Researcher: The target is a DNA-binding MarR family transcriptional regulator from Thermotogae: MVDNFEFSSTFLLFSDIERLKFQILKSEMDKYKIHPGQIPILFIVKKNPGISQKDLAEKVMLSTSTVAIMLRRMEKSGFVKKIQDENDRRFYHVYLTEKALKIVEKIFKKLKEFERQSFENFTNEEMELLERLLKKILLNLEAMKDEKHF

The starting minibinder is: SLFLTKEEIEAMLKDPADHGAEDAYMNVLQLGYAYADAIRDGDPDEELIEIAALIRGHYNKFKASQ

Structure prediction before any mutation:
């Protein structure tokens, strides 16, 4: 019987890829004093100007109080504007400032270049296969979460 | 205490798998960034107290689910 604790090379590669992706993107985020969790907020608000704070929290899967704190910090940093809803004073609509729009464009450009370099030399067929395989992993993990077998 | 204690900070830095609830982990992580930023920016104590209470709320909900 083999007594060592080993994971498959595929499992370890997945972990290494995510670690390297984080390291590369963190250095870019540090230039703008942005935390990783703020990036999804910036992109979602750019695509949905005026999104409610409640809907934003649902999209990022965080509590509404957590998102309220994050938006307050981002407003102080000049990234977002909050406009109180005219019909319900407890709700706010979220917009990016001009400063944030410029930063989002720079970050998006870096993410697209990261994507291009990560898949350099992939054929279209390889990309399609990879996408199918990653979706299989995603579905298995979603099933595990729903069934609570883990 | 109204502020995060050293022991609380150390508990929150443990491996996320030890907490057992990914929703609590992600909220605590983002609130942790906000807490650190508030300290760096010299924000009023009321800001730190509010964030700490939210962090404790998520952590206590997770512990209650154990």
């Amino acid at each position: 019987m083999v007594d060592n604790f080993e994971f498959s090379s595929t499992f370890l590669l997945f972990s290494d890829i995510e670690r390297l992706k984080f390291q590369i993107l963190k250095s870019e985020m540090d230039k703008y004093k942005i935390h990783p969790g703020q990036i999804p907020i910036l992109f979602i608000v750019k695509k949905n100007p005026g999104i409610s704070q409640k809907d934003l929290a649902e999209k990022v899967m965080l509590s509404t109080s957590t998102v309220a704190i994050m938006l307050r910090r981002m407003e102080k940093s000049g990234f977002v504007k909050k406009i109180q809803d005219e019909n319900d004073r407890r709700f706010y609509h979220v917009y990016l400032t001009e400063k944030a729009l410029k930063i989002v464009e720079k970050i998006f450009k870096k993410l697209k270049e990261f994507e291009r370099q990560s898949f350099e030399n992939f054929t279209n067929e390889e990309m399609e296969l990879l996408e199918r395989l990653l979706k299989k992993i995603l579905l298995n993990l979603e099933a595990m979460k729903d069934e609570k077998h883990f | 205490s109204l502020f995060l204690t050293k022991e609380e900070i150390e508990a929150m830095l443990k491996d996320p798998a030890d907490h057992g609830a990914e929703d609590a982990y992600m909220n605590v992580l983002q609130l942790g960034y906000a807490y650190a930023d508030a300290i760096r920016d010299g924000d009023p104590d009321e800001e730190l107290i509010e964030i700490a209470a939210l962090i404790r709320g998520h952590y206590n909900k997770f512990k209650a689910s154990q």

Modeller: All structures and outcomes here are predictions rather than measurements, and real binding may differ.

Researcher: The first trial swaps the binder's His19 to Asn, in helix 1, where it has no lasting contact with the target. What happens?

Modeller: It ranks about the same, so the starting design remains the current lead. Asn finds no steady partner either, which probably explains the indifference.

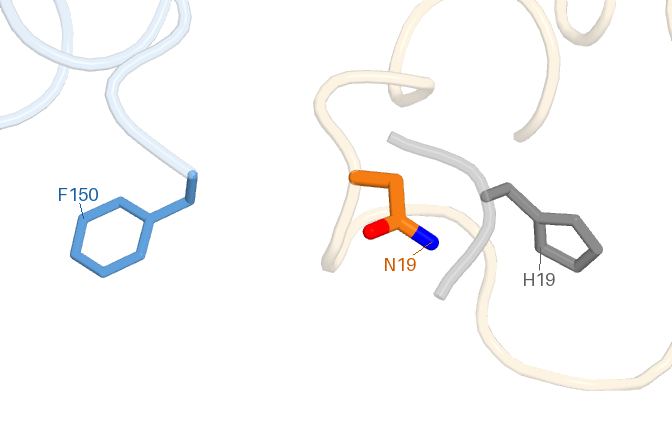
His19 to Asn near target Phe150, with the old binder overlaid on the new pose, the old side chain gray, the new one orange and target residues blue. The close-ups each come from a single predicted structure, whose polar contacts are dashed; the text goes by what most predictions agree on, which may be fewer bonds.

Researcher: In helix 2, Gln30 rests against the target's Leu62 and Met70. What about Gln30 to Val?

Modeller: The swap is predicted to be tolerated, but isn't kept. Val retains both contacts and adds target Thr66, which also gains a hydrogen bond from binder His58. The long amide seems dispensable.

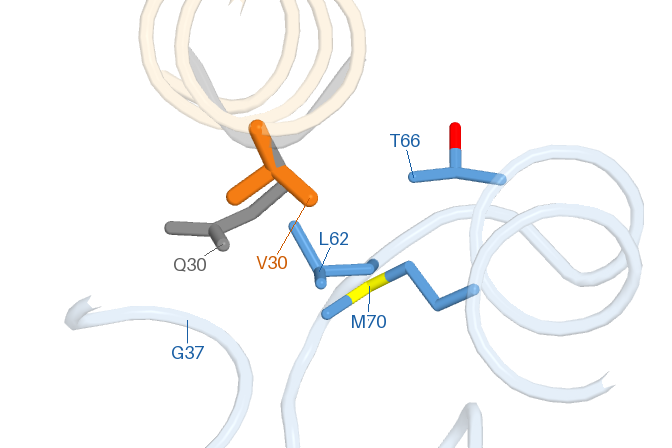
Gln30 to Val, with target Gly37, Leu62, Thr66 and Met70.

Researcher: Suppose Gln30 to Asn comes with Glu8 to Gln, off the interface in helix 1, and Met26 to Glu, where helix 2 grazes target Leu62?

Modeller: They come out level with the current lead, which stays. The pose shifts: Asn30 touches only target Met70, Glu26 still grazes target Leu62, and Gln8 has no steady partner.

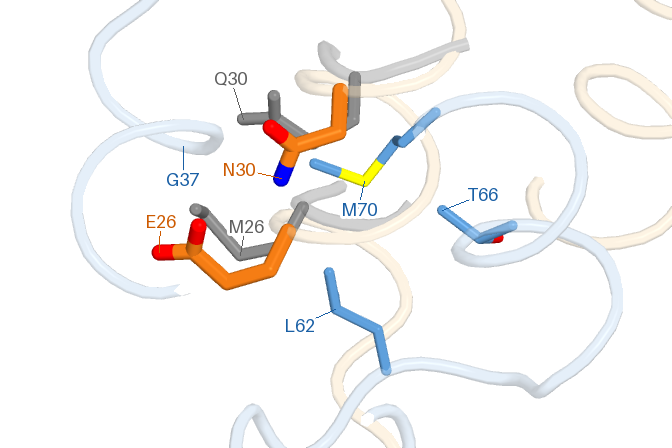
Gln30 to Asn and Met26 to Glu, with target Gly37, Leu62, Thr66 and Met70.

Researcher: Next come Asp37 to Glu, Asp43 to Ser and Glu47 to Gln. Asp37, in helix 2, hydrogen-bonds to target His35 and, through its backbone, to target Arg73. Asp43, in a loop, forms salt bridges with target Arg73 and Lys76, as Glu47 in helix 3 does with target Arg72 and Arg73.

Modeller: This ranks far worse, and the binder can't be placed reliably. Removing acids that face a basic patch is a plausible cause, but lengthening residue 37 could also matter.

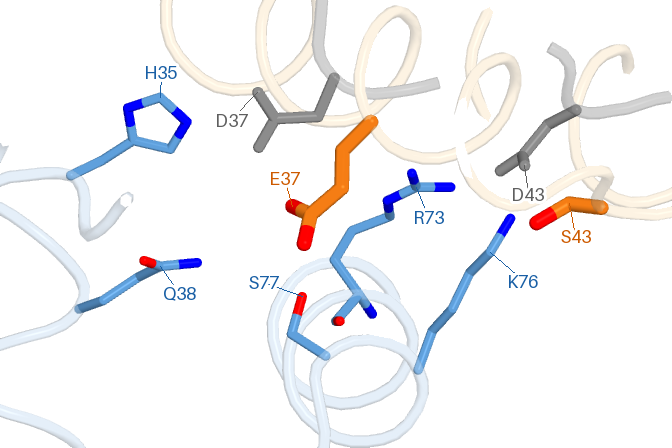
Asp37 to Glu and Asp43 to Ser, overlaid on the earlier pose, with target His35, Arg73 and Lys76.

Researcher: And Asn27 to Ser? This helix 2 residue leans on target Leu62 and hydrogen-bonds to target Thr66 and Ser63, including the latter's backbone.

Modeller: Predicted affinity decreases. Ser holds only target Thr66, and binder Gln30 loses target Leu62, although binder His58 gains a bond to that same threonine. Serine is probably too short to reproduce the amide's network.

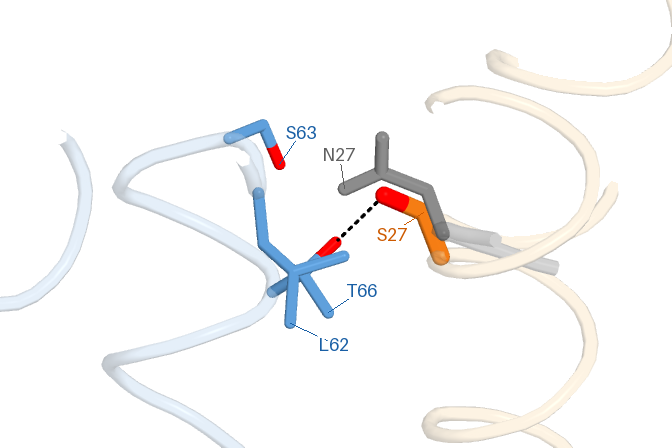
Asn27 to Ser, with target Leu62, Ser63 and Thr66.

Researcher: Ile51, in helix 3, sits against target Ile69. How does Ile51 to Trp fare?

Modeller: It comes out far behind in the prediction, with no dependable binding arrangement. The indole is likely too bulky for the space.

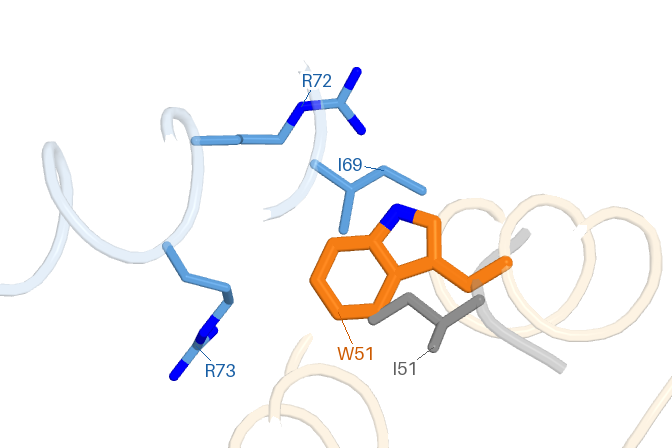
Ile51 to Trp, with target Ile69, Arg72 and Arg73.

Researcher: What about Gly32 to Ala, a helix 2 position without steady target contact?

Modeller: It ranks better and becomes the current lead. Ala has no target partner either, so contacts don't explain the gain. Alanine favors helices more than glycine does, and may steady this one.

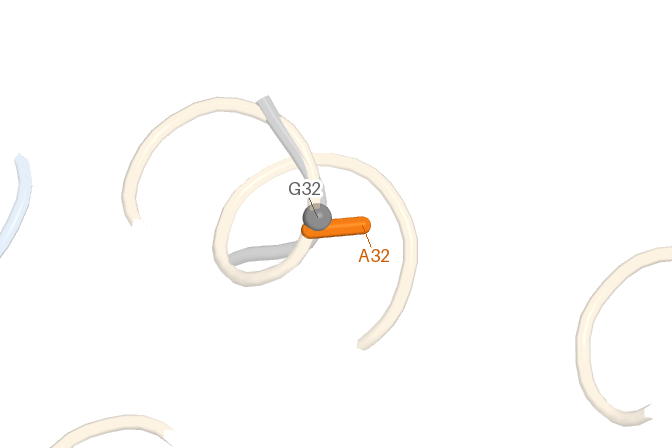
Gly32 to Ala, with no target residue near enough to draw.

Researcher: In that design, His58 in helix 3 hydrogen-bonds to target Ser63. What does His58 to Tyr do?

Modeller: It is predicted to be damaging, so His stays. Tyr bonds to the same serine, leaving the loss unexplained, though the larger ring may fit less comfortably.

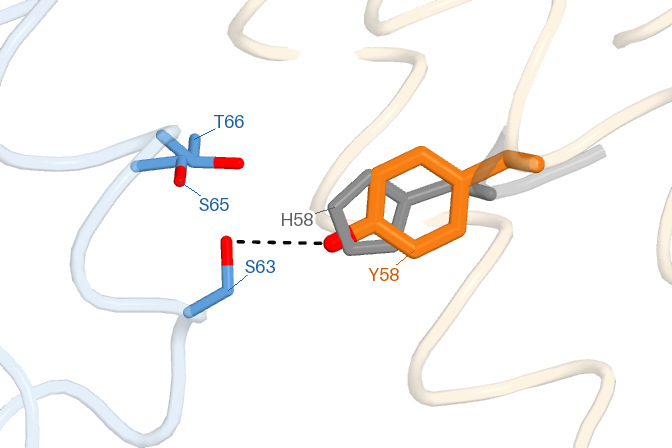
His58 to Tyr, with target Ser63, Ser65 and Thr66.

Researcher: How about Asp37 to Ile, changing the residue that bonds to target His35 and Arg73?

Modeller: Predicted affinity decreases sharply. Ile only brushes those residues, and binder Tyr33 loses target Pro36, though binder His58 gains a bond to target Thr66. This spot appears to need a short hydrogen-bond acceptor, which a hydrocarbon cannot supply.

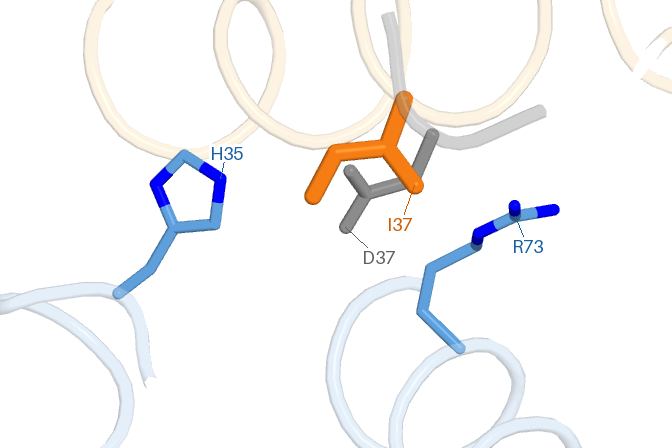
Asp37 to Ile, with target His35 and Arg73.

Researcher: Leu54, in helix 3, lies against target Ser65 and Ile69. What follows from Leu54 to Asn?

Modeller: The ranking hardly moves, and Leu stays. Asn hydrogen-bonds to target Ser65 and still touches Ile69, while binder His58 bonds to target Thr66. However, binder Ala34 and Glu50 lose their packing against target Arg73 and Ile69 respectively, so gains and losses may cancel.

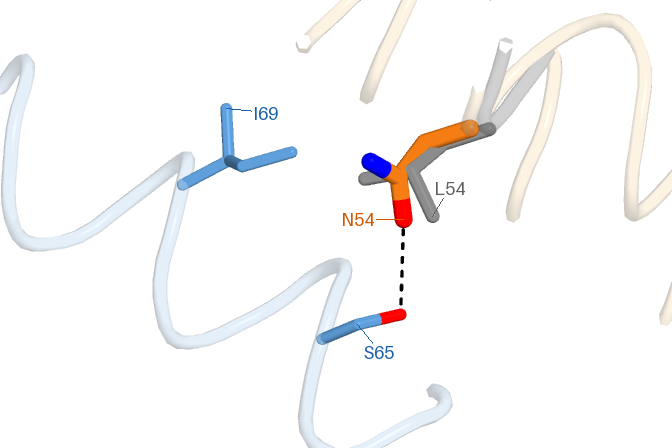
Leu54 to Asn, with target Ser65 and Ile69.

Researcher: And Ile51 to Val, again at the contact with target Ile69?

Modeller: It is predicted to be tolerated, without displacing the current lead. Val keeps the contact, while binder Arg40 comes near the like-charged target Arg73. A compact aliphatic group apparently fits where Trp doesn't.

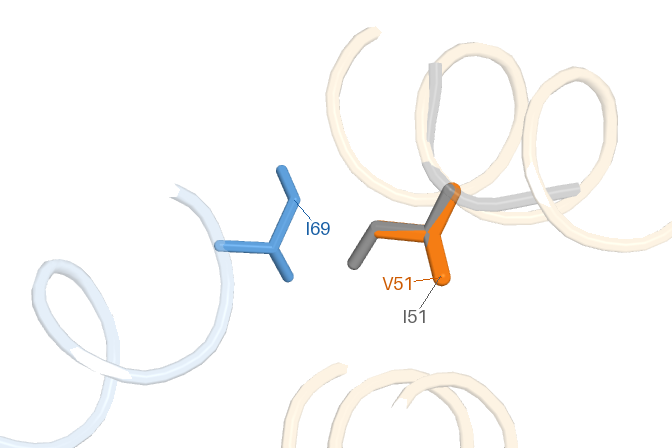
Ile51 to Val, with target Ile69.

Researcher: Met26 only skims target Leu62. What about Met26 to Arg?

Modeller: It comes out even, so Met remains. Arg hydrogen-bonds to the backbone of target Val60 and Met61 and lies against Met61 and Leu62. The cost of ordering and desolvating a long, charged side chain may offset those contacts.

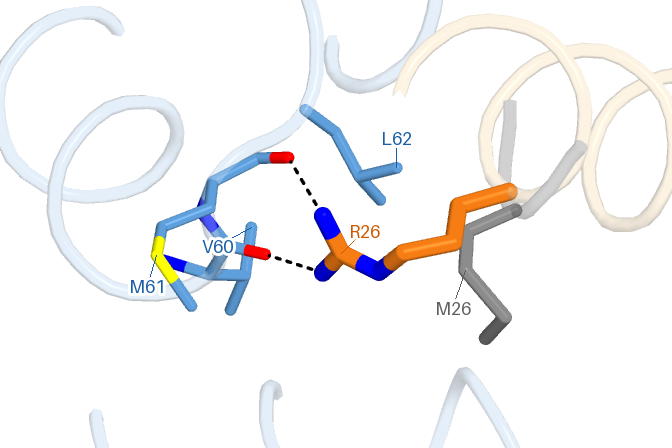
Met26 to Arg, with target Val60, Met61 and Leu62.

Researcher: Ala38, in helix 2, just reaches target Arg73. How does Ala38 to Gln do?

Modeller: It ranks far worse, leaving the binder's placement uncertain. There may be room for only a small side chain beside that arginine.

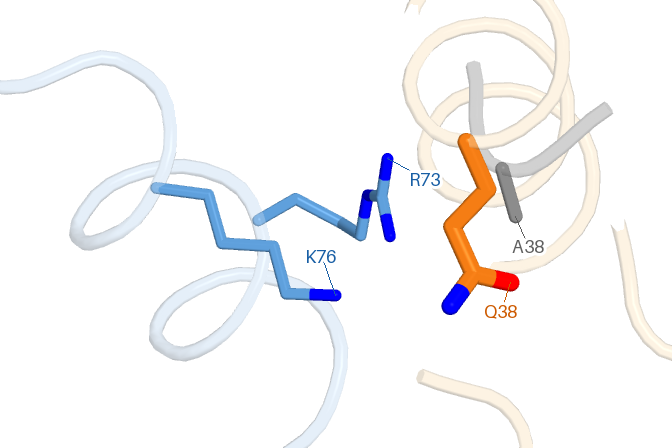
Ala38 to Gln, overlaid on the earlier pose, with target Arg73 and Lys76.

Researcher: Now take Asp18 to Glu, Leu31 to Tyr and Glu47 to Tyr. Asp18, in helix 1, has no steady partner on the target, Leu31 in helix 2 meets target Thr66 and Ile69, and Glu47 pairs with target Arg72 and Arg73.

Modeller: Together they are predicted to be severely damaging, and no trustworthy pose emerges. Crowding at position 31 or lost charge at 47 could be responsible, but the swaps can't be separated.

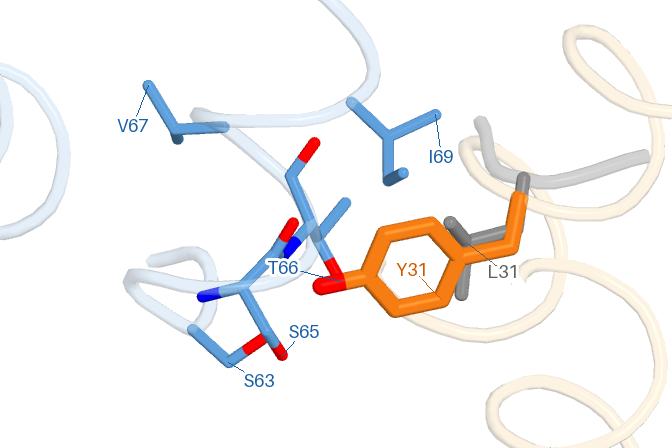
Leu31 to Tyr, overlaid on the earlier pose, with target Ser63, Ser65, Thr66, Val67 and Ile69.

Researcher: Glu22, in helix 2, makes no consistent target contact. What about Glu22 to Thr?

Modeller: Predicted affinity increases, and Thr22 joins Ala32 in the current lead. Thr makes no consistent contact either, so the cause is unclear and may lie within the binder.

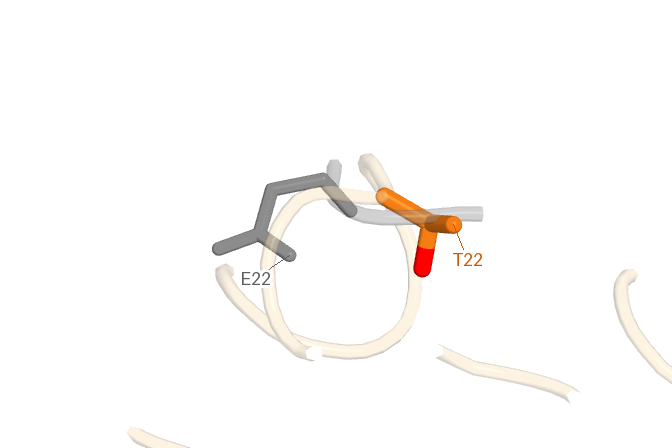
Glu22 to Thr, with no target residue near enough to draw.

Researcher: What if Glu8 to Gln and Gln30 to Asn come with Val28 to Ile, in helix 2? Of these, only Gln30 steadily touches the target, at Leu62 and Met70.

Modeller: The combination comes out ahead in the prediction, and all three are kept. Asn30 retains target Met70, binder His58 gains a bond to target Thr66, and Gln8 and Ile28 stay off the interface. Ile28 might improve internal packing, but the earlier trial with the other two swaps also differed elsewhere, so no single swap earns the credit.

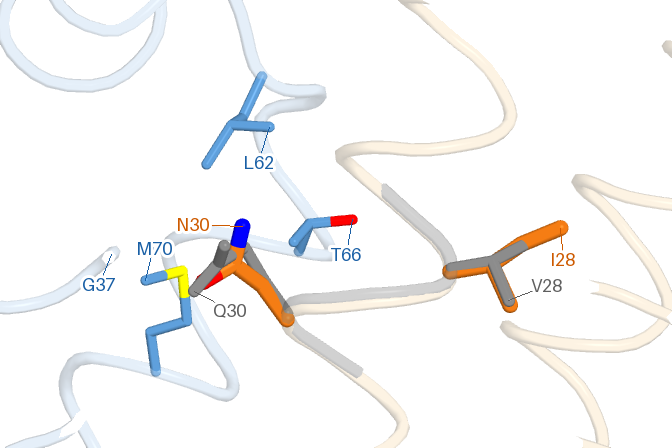
Gln30 to Asn and Val28 to Ile, with target Gly37, Leu62, Thr66 and Met70.

Researcher: Which design is best overall?

Modeller: The one carrying Glu8 to Gln, Glu22 to Thr, Val28 to Ile, Gln30 to Asn and Gly32 to Ala. It ranks far better than the start, with a confidently predicted interface: SLFLTKEQIEAMLKDPADHGATDAYMNILNLAYAYADAIRDGDPDEELIEIAALIRGHYNKFKASQ

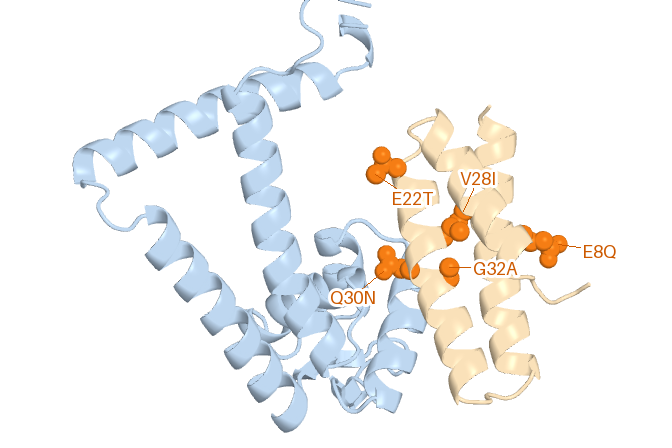
The final complex, with the target pale blue, the binder pale orange and side chains changed from the start as orange spheres.

Researcher: So what does this target want from a binder?

Modeller: The predictions favor acids at binder positions 41, 43, 47 and 50, facing target Arg72, Arg73 and Lys76, though none was changed alone. Beside them, binder Leu31, Ile51 and Leu54 cover target Ile69, with Val tolerated at 51 and Asn at 54.

Short polar side chains flank that patch: binder Asp37 bonds to target His35, which binder Tyr33 also touches, while binder Asn27 and His58 bond to target Ser63 and Thr66. Binder positions 26 and 30 are permissive, and Ala32 and Thr22 help without steady target contact.

The predictions argue against bulk at 38 or 51, Ile at 37, Ser at 27, Tyr at 58 and, less certainly, removing the acids that face the target's basic patch.